The binder covered a patch of a DUF5071 domain-containing protein from Flavobacteriales where helices and loops brought aromatic and aliphatic side chains together with polar ones, many of them acidic.

Target sequence: MEINTKDLIPKDKHDIKRAENLKNYSYLELKSIIPELLEWLQDCNWPVAKPVSEYLVSINENITQEILNILKTNDQIWKYWIISIFGRITNDTFIREEIILIATNPTKDESLEYVDEIANEIIKERGWN

Starting minibinder, 70 residues: QPKRYILGEFQRSRVHEALEEVVGSPVSDEEFKNFLDSISAEETFELADLVDDEEGLIAYASALYERVQQ

Predicted starting complex, target first:
């Protein structure tokens, strides 16, 4: 069944209703808008971020490449939240290795925005290394 | 449980600007990080909560900065 998936993307940082509706759709139905949904995690102080993150966590195994792509950007606040959310639950070896790399060899910008700090917290919490 | 309140991009920009008003000169990224490192998560949240109240933000940043300098 084809749906207009653009209509399922939250319209603003307060659009909790659309965000909560995401759980009614499978990964395959929403595959094309996953990057846009991940953009709502750029500031997880926004109300829309919680239900969006809950949905994305439920399909985390399907979106490992999208998560990895974010960890390679220069958007440090986004990377912080991605590590905080997905680092706690991921079973993906490449994501684990990227988090370890940030924790042990952060760039200056990663250190300035505490990305190394959250990466180290995840390592301790998960018992990695 | 994170040990830190993470300022969003807008909040970070507003708090940085407020600190520059308090200091009276530009504040480098490193100096700003040192300031954030010296205050609590609760104090960082309180700064973030004030970003729409310029006068209150500058006053609170001033109080925190004065304490940090001691």
């Amino acid at each position: 069944m084809e749906i207009n998936t653009k209509d399922l993307i939250p319209k603003d940082k307060h659009d909790i209703k659309r965000a909560e509706n995401l759980k009614n759709y499978s990964y395959l139905e929403l595959k094309s808008i996953i990057p846009e949904l991940l953009e709502w995690l750029q500031d997880c102080n926004w109300p829309v971020a919680k239900p969006v993150s809950e949905y994305l966590v439920s399909i985390n195994e399907n979106i490992t490449q999208e998560i990895l792509n974010i960890l390679k950007t220069n958007d440090q606040i986004w990377k912080y939240w991605i590590i905080s959310i997905f680092g706690r639950i991921t079973n993906d070896t490449f994501i684990r290795e990227e988090i370890i790399l940030i924790a042990t060899n952060p760039t200056k910008d990663e250190s300035l925005e505490y990305v190394d700090e959250i990466a180290n917290e995840i390592i301790k919490e998960r018992g990695w290394n | 449980q994170p040990k830190r309140y993470i300022l969003g991009e807008f909040q970070r920009s507003r708090v940085h600007e407020a600190l520059e008003e308090v200091v009276g000169s530009p504040v480098s990224d490193e100096e700003f990080k040192n300031f954030l490192d010296s205050i609590s998560a609760e104090e960082t949240f309180e700064l973030a909560d004030l970003v729409d109240d310029e006068e209150g933000l500058i006053a609170y940043a001033s109080a925190l900065y004065e304490r940090v300098q001691q």

A loop near the binder's N-terminus lay against Asn45, Tyr80, Trp81, Tyr114 and Glu117 of the target. The binder's first helix reached the backbone of target Leu112, and its second ran past target Lys108, Ser111, Leu112 and Tyr114.

None of these binders was made or assayed; all structures and binding effects are predictions. Each mutant was built from, and compared with, the parent sequence, meaning the best design up to that point.

## Mutant 1: G8Y+L36W

The binder's loop residue Gly8 grazed target Asp43, Asn45 and Ile77, while Leu36 in helix 2 rested on target Tyr114. With G8Y+L36W, predicted association was strongly disfavored relative to the parent sequence. No reliable binding arrangement emerged. Either bulky ring may have crowded the interface, and replacing glycine also restricts how a loop can bend.

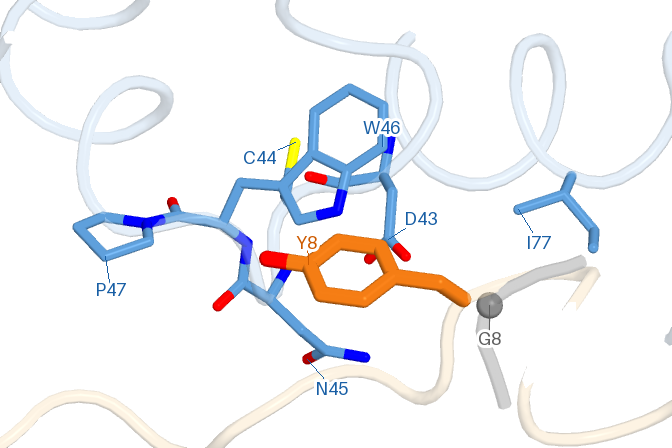
G8Y overlaid on the earlier design's pose near target Asp43, Asn45 and Ile77, with the old residue gray, the new side chain orange and target residues blue. In every panel, a dashed line is a polar contact in that particular model; only those that persist from model to model count as bonds in the text.

## Mutant 2: Q1M+N34E

Gln1, at the binder's tip, only brushed target Glu121, and Asn34 in helix 2 had no consistent partner. Q1M+N34E left predicted binding essentially unchanged, so the parent sequence stayed. Neither new side chain settled against the target, which suggested that both positions were peripheral.

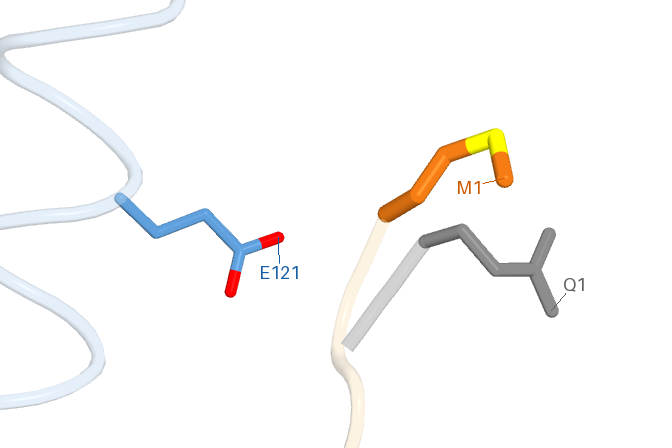
Q1M with target Glu121.

## Mutant 3: R4K+N34A

The binder's loop residue Arg4 lay against target Tyr114 and formed a salt bridge with Glu117, whereas binder Asn34 made no lasting contact. Once R4K+N34A was introduced, the design became a far weaker binder in the prediction. Its placement was uncertain. Lysine keeps the charge but lacks arginine's reach and flat guanidinium group, a plausible cause, although this pair did not isolate it.

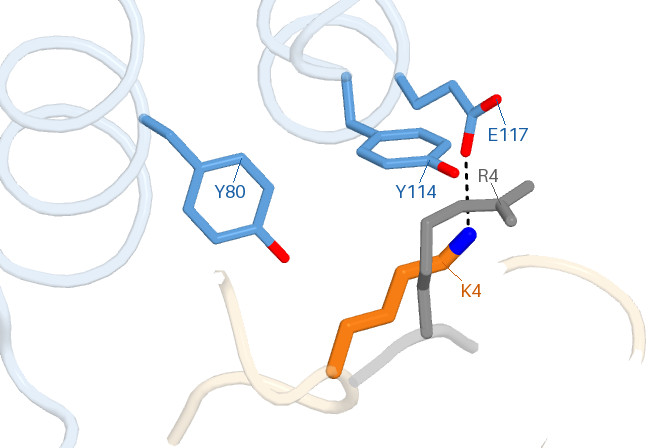
R4K with target Tyr80, Tyr114 and Glu117.

## Mutant 4: K33L

Lys33, in the binder's second helix, leaned on target Ser111, Leu112 and Tyr114. The K33L mutant showed much poorer predicted binding. No dependable complex was obtained, but a single mutation made the attribution clear. Shorter, branched leucine probably could not follow this surface as lysine's long, amine-tipped chain had.

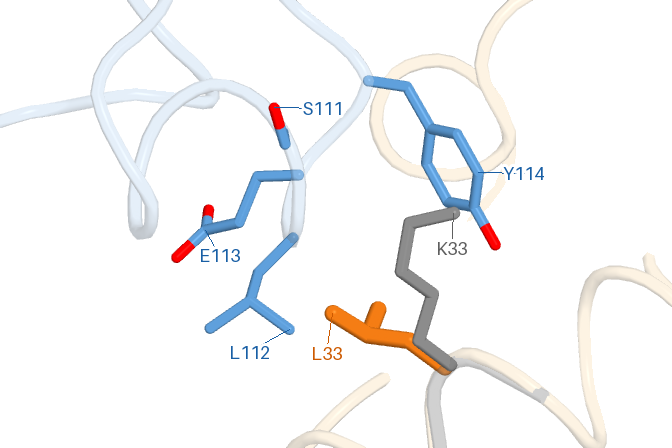
K33L overlaid on the earlier pose, beside target Ser111, Leu112 and Tyr114.

## Mutant 5: L36N

Binder Leu36 offered a nonpolar surface to target Tyr114. Compared with the parent sequence, L36N was predicted to reduce affinity sharply. The mutant had no well-defined position on the target. Asparagine is near leucine in size, but its amide is costly to remove from water and less suited to a helix; either property could have mattered.

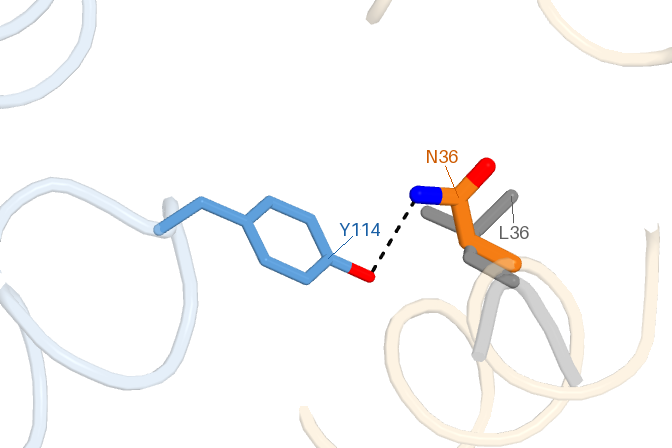
L36N with target Tyr114.

## Mutant 6: L7V+R12M

The binder's loop residue Leu7 skimmed target Ile77, and Arg12 in helix 1 hydrogen-bonded to the backbone of target Leu112. For the binder carrying L7V+R12M, computed association was heavily disfavored relative to the parent sequence. Its contacts could not be assigned. Methionine's side chain cannot donate that hydrogen bond, making R12M the likelier cause, though valine may also have altered the loop.

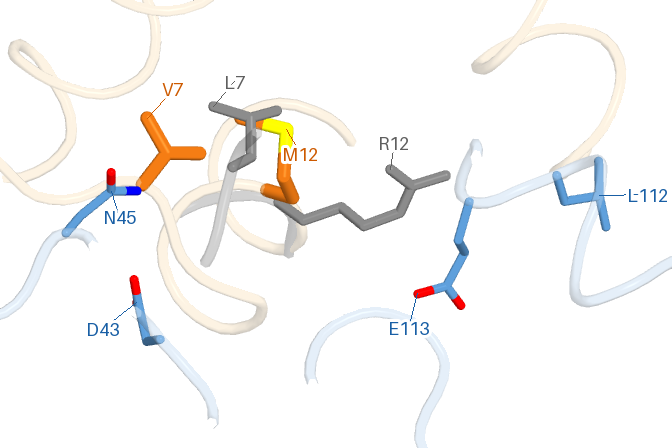
L7V+R12M overlaid on the earlier pose, with target Asp43, Asn45, Leu112 and Glu113.

## Mutant 7: E9K

Glu9, in the binder's first helix, made only glancing contact with target Ile77. E9K strengthened predicted binding and was carried into the parent sequence. The new Lys9 formed a salt bridge with Asp75 in a target loop. Reversing the charge probably helped by replacing a carboxylate near an acidic surface with a complementary amine.

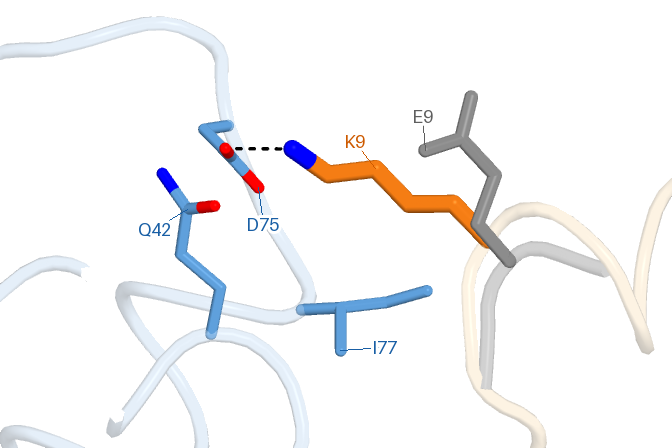
E9K with target Gln42, Asp75 and Ile77.

## Mutant 8: K33M

Binder Lys33 stretched across target Ser111, Leu112 and Tyr114. With K33M introduced, the design became a much weaker predicted binder. It found no trustworthy placement. Methionine is unbranched and close to lysine in length, so branching alone was unlikely to explain the earlier leucine result. Both replacements lacked the charged amine, which now looked important.

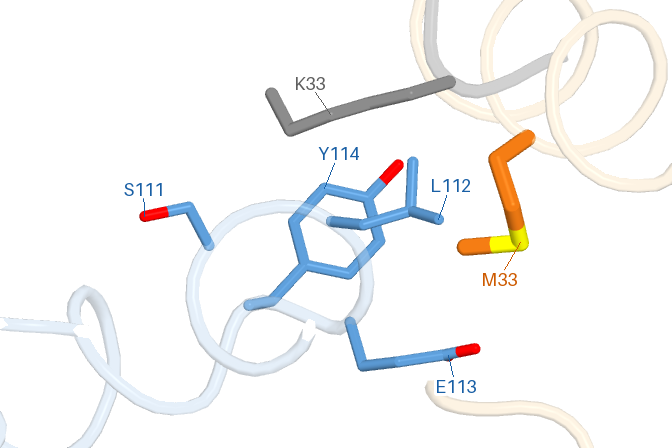
K33M with target Ser111, Leu112, Glu113 and Tyr114.

## Mutant 9: R4Y

Binder Arg4 engaged both Tyr114 and Glu117 of the target. The R4Y mutant showed far poorer computed binding. The modelled complex was too uncertain to interpret. Tyrosine could in principle meet another aromatic ring, but it cannot form the salt bridge, and its rigid bulk may have fitted badly.

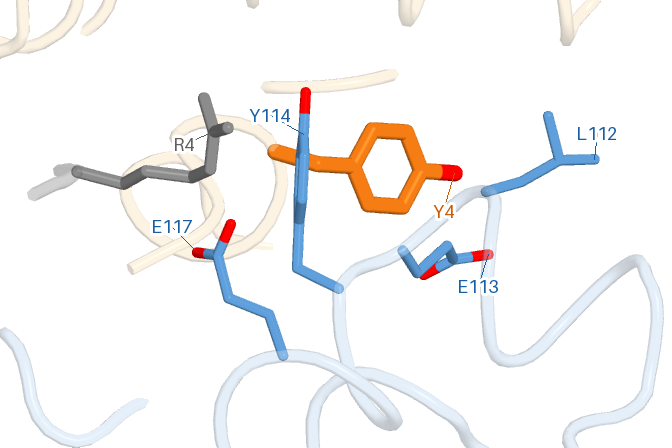
R4Y overlaid on the earlier pose, near target Tyr114 and Glu117.

## Mutant 10: R4V+L7M

Both mutations fell in the binder's loop, where Arg4 met target Tyr114 and Glu117, and Leu7 just reached target Ile77. R4V+L7M was predicted to reduce affinity greatly compared with the parent sequence. No clear binding mode remained. Valine has neither arginine's length nor its charge, consistent with the other losses at this position, although L7M could have contributed.

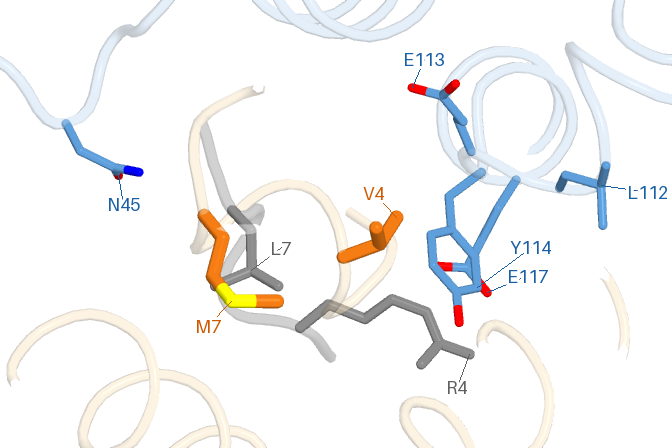
R4V+L7M overlaid on the earlier pose, with target Asn45, Tyr114 and Glu117.

## Mutant 11: N34A+F45Q

Neither Asn34 in the binder's second helix nor Phe45 in its third touched the target consistently. For the binder carrying N34A+F45Q, predicted association was favored over the parent sequence, and both mutations were kept alongside E9K.

The new residues also lacked lasting target partners, so contacts did not explain the gain. Alanine may have steadied helix 2, or glutamine may have suited its surroundings better; the two effects could not be separated. The tolerance of Ala34 here also pointed to R4K as the problem in mutant 3.

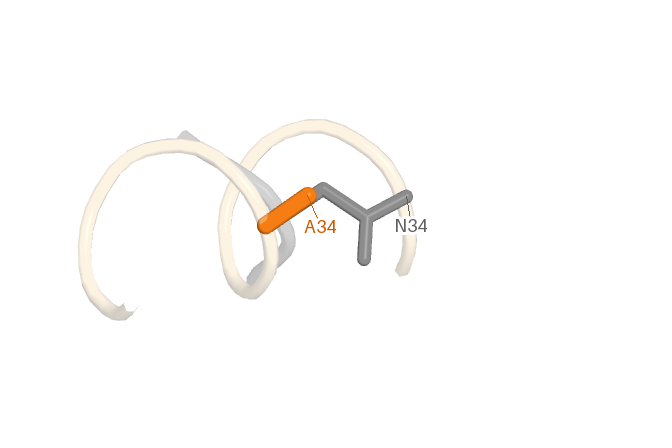
N34A, with no target residue near enough to draw.

## Mutant 12: I6F+S28T

The binder's loop residue Ile6 nestled among target Tyr80, Trp81 and Tyr114, with a backbone hydrogen bond to Asn45. Ser28, in another binder loop, had no regular partner. I6F+S28T greatly weakened predicted binding.

Phe6 retained those contacts and added target Ile77, which binder Lys9 now also touched. Target Asn45 gained a hydrogen bond from binder Gln11 but lost one from binder Tyr5, and Thr28 stayed uninvolved. The larger ring may have nudged the loop out of its preferred seat: touching more residues need not mean fitting better.

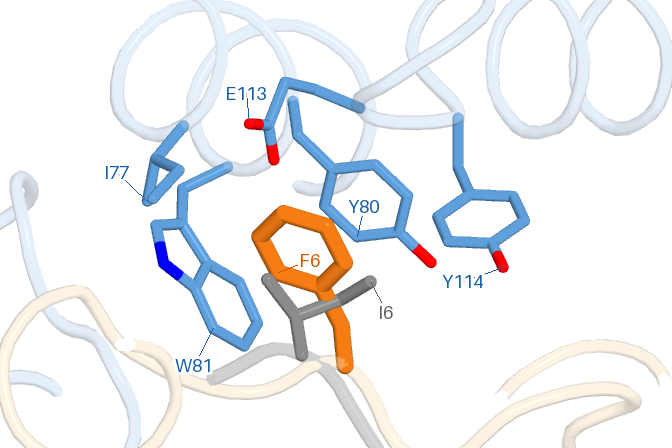
I6F with target Ile77, Tyr80, Trp81 and Tyr114.

## Mutant 13: R12S+K33D

Binder Arg12 hydrogen-bonded to the target's Leu112 backbone and lay against Glu113, while binder Lys33 covered target Ser111, Leu112 and Tyr114. Once R12S+K33D was introduced, the design was expected to be a far weaker binder. It could not be placed reliably. Serine was probably too short for the hydrogen bond, and aspartate put negative charge near an acidic region; either might have sufficed.

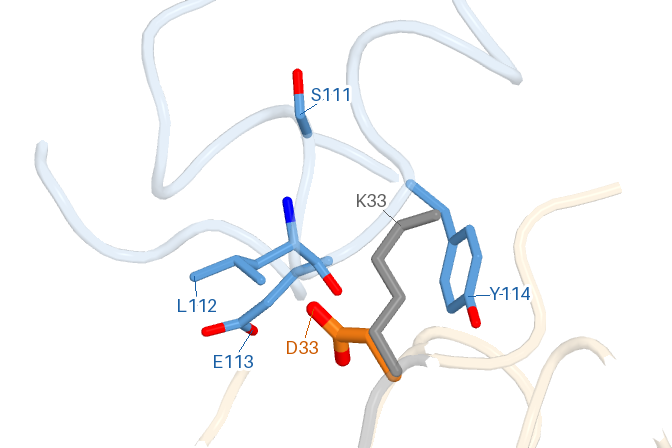
K33D overlaid on the earlier pose, beside target Ser111, Leu112, Glu113 and Tyr114.

## Mutant 14: R4N+R12K

Two binder arginines were replaced: Arg4, which met target Tyr114 and Glu117, and Arg12, which met target Leu112 and Glu113. The R4N+R12K mutant showed much poorer modelled binding.

Asn4 still touched Tyr114, but offered Glu117 a hydrogen bond in place of a salt bridge. Lys12 stayed against Glu113 and formed a salt bridge there, giving up the bond to the Leu112 backbone. Binder Asp37 also lost its packing against target Tyr114. The new ion pair apparently could not make up for these losses.

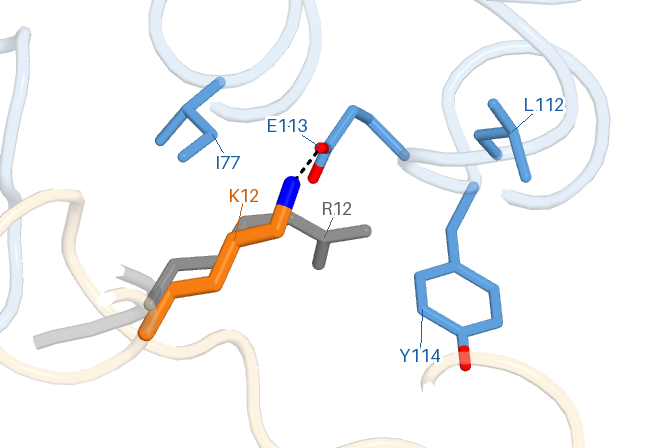
R12K with target Ile77, Leu112, Glu113 and Tyr114.

## Mutant 15: P2R+I6M

In the binder's loop, Pro2 had no persistent contact, while Ile6 sat against target Tyr80, Trp81 and Tyr114. Compared with the parent sequence, P2R+I6M was predicted to reduce affinity.

Arg2 found no stable partner. Met6 kept the backbone bond to target Asn45 and the contacts with Tyr80 and Trp81, but traded Tyr114 for Ile77. Binder Lys9 and Gln11 again picked up target Ile77 and Asn45, respectively. Methionine's flexibility might explain why the loss was milder than with phenylalanine, though the accompanying mutations differed.

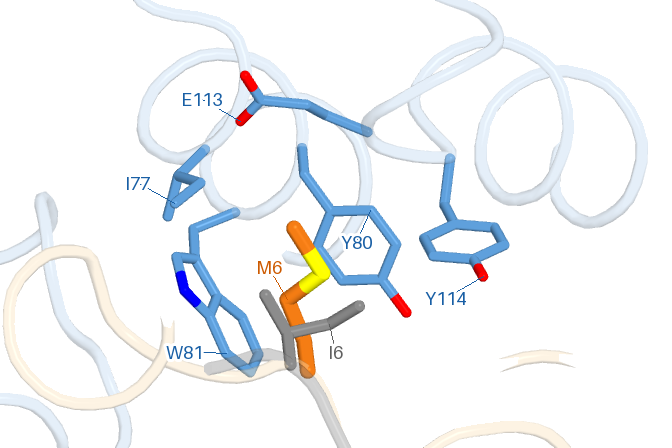
I6M with target Ile77, Tyr80, Trp81 and Tyr114.

## Mutant 16: R4V+D29G

Binder Arg4 spanned target Tyr114 and Glu117, and Asp29 in helix 2 rested against target Leu112. With R4V+D29G, predicted association was strongly disfavored relative to the parent sequence.

Val4 touched Tyr114 without a salt bridge, Gly29 lost hold of the target, and the binder shifted. Its Pro2 now met target Tyr114, and its Tyr5 took over from Ile6 against target Tyr80, while exchanging its former contacts with target Asn45 for a backbone hydrogen bond. Removing two points of attachment probably let the binder slide, and glycine may have loosened the helix.

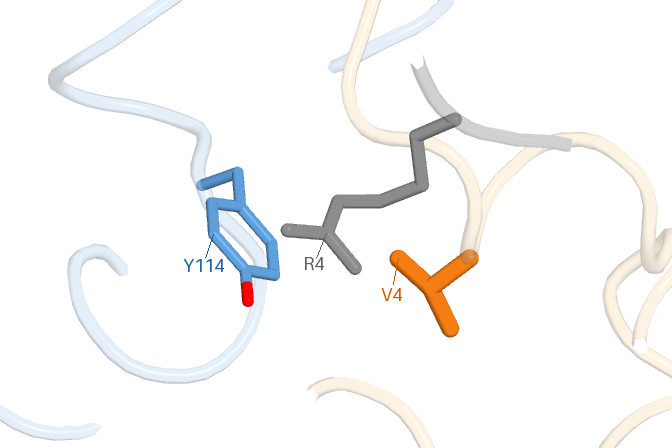
R4V with target Tyr114, the old binder overlaid on the new pose.

## Mutant 17: R14K+P26T

The binder's Arg14, in helix 1, and Pro26, in a loop, had no sustained contact with the target. R14K+P26T left predicted binding about the same and was not kept. Neither replacement engaged the target, which probably explained the tolerance. Binder Asp37 lost its packing against target Tyr114 at little apparent cost.

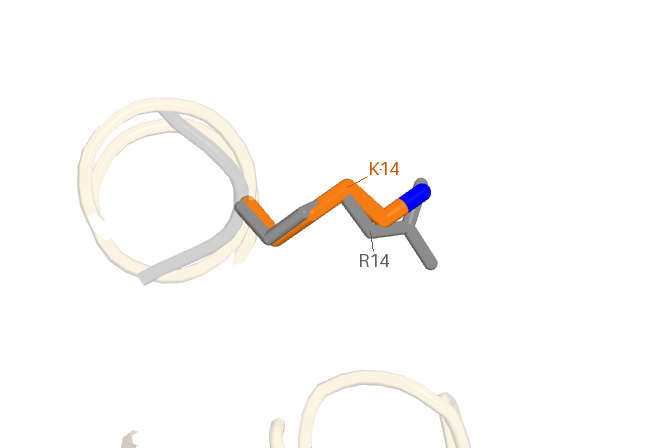
R14K, with no target residue near enough to draw.

## Mutant 18: Y60R

Tyr60, in the binder's fourth helix, lay outside the interface. Once Y60R was introduced, the design was predicted to be neither a tighter nor a weaker binder, and the parent sequence was retained. Arg60 likewise had no regular partner, so its charge was presumably too remote to help. Binder Arg4 gained a hydrogen bond to target Tyr114 without evident benefit.

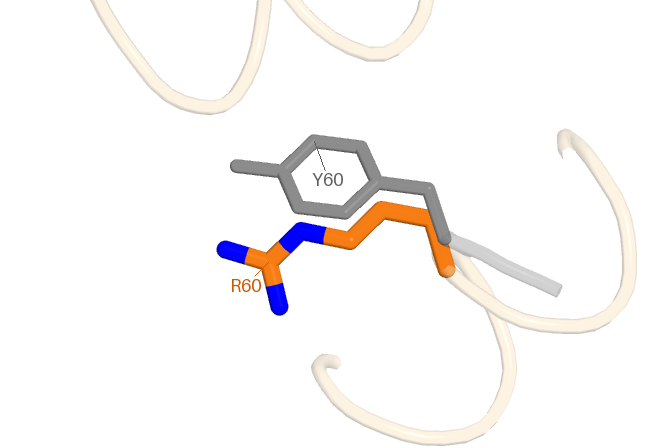
Y60R, with no target residue close enough to show.

## The best design and the target's preferences

The best design was mutant 11, carrying E9K+N34A+F45Q. It was predicted to bind far better than the starting sequence, with a confidently modelled interface.

Final sequence: QPKRYILGKFQRSRVHEALEEVVGSPVSDEEFKAFLDSISAEETQELADLVDDEEGLIAYASALYERVQQ

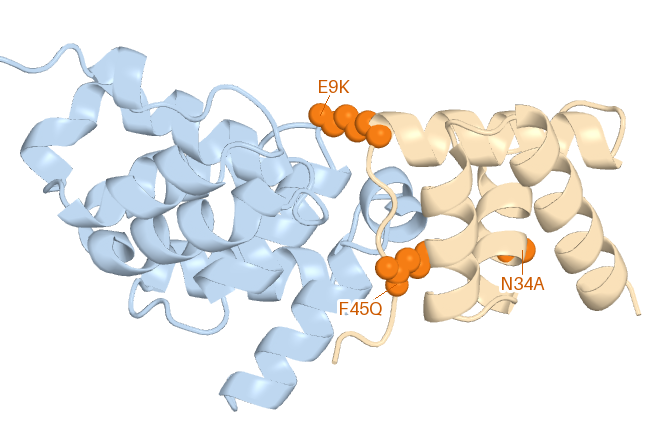
The whole final complex, with the target pale blue, the binder pale orange and side chains that differ from the start as orange spheres.

The predictions favored a binder that surrounded target Tyr114 from both its N-terminal loop and its second helix. In the loop, they favored arginine at position 4, long and charged enough to join target Tyr114 and Glu117, and compact, branched isoleucine at position 6 against the target's aromatic cluster. Binder Tyr5 and the Ile6 backbone held target Asn45. In helix 1, lysine at position 9 complemented target Asp75, and arginine at position 12 reached the target's Leu112 backbone, although positions 6 and 12 were only ever changed alongside others.

In helix 2, position 33 favored lysine over nonpolar replacements, and position 36 favored leucine over asparagine, even though Leu36 was not among the final steady contacts. Binder Asp29, Glu30 and Asp37 met target Leu112, Lys108 and Tyr114, respectively, but like Tyr5 were never varied alone.

The changes to avoid, by these predictions, were removing positive charge from the interface, treating lysine as a substitute for an interface arginine, and adding bulk at binder positions 6, 8 or 36. Mutations away from the interface were mostly neutral, with N34A+F45Q favored as a pair.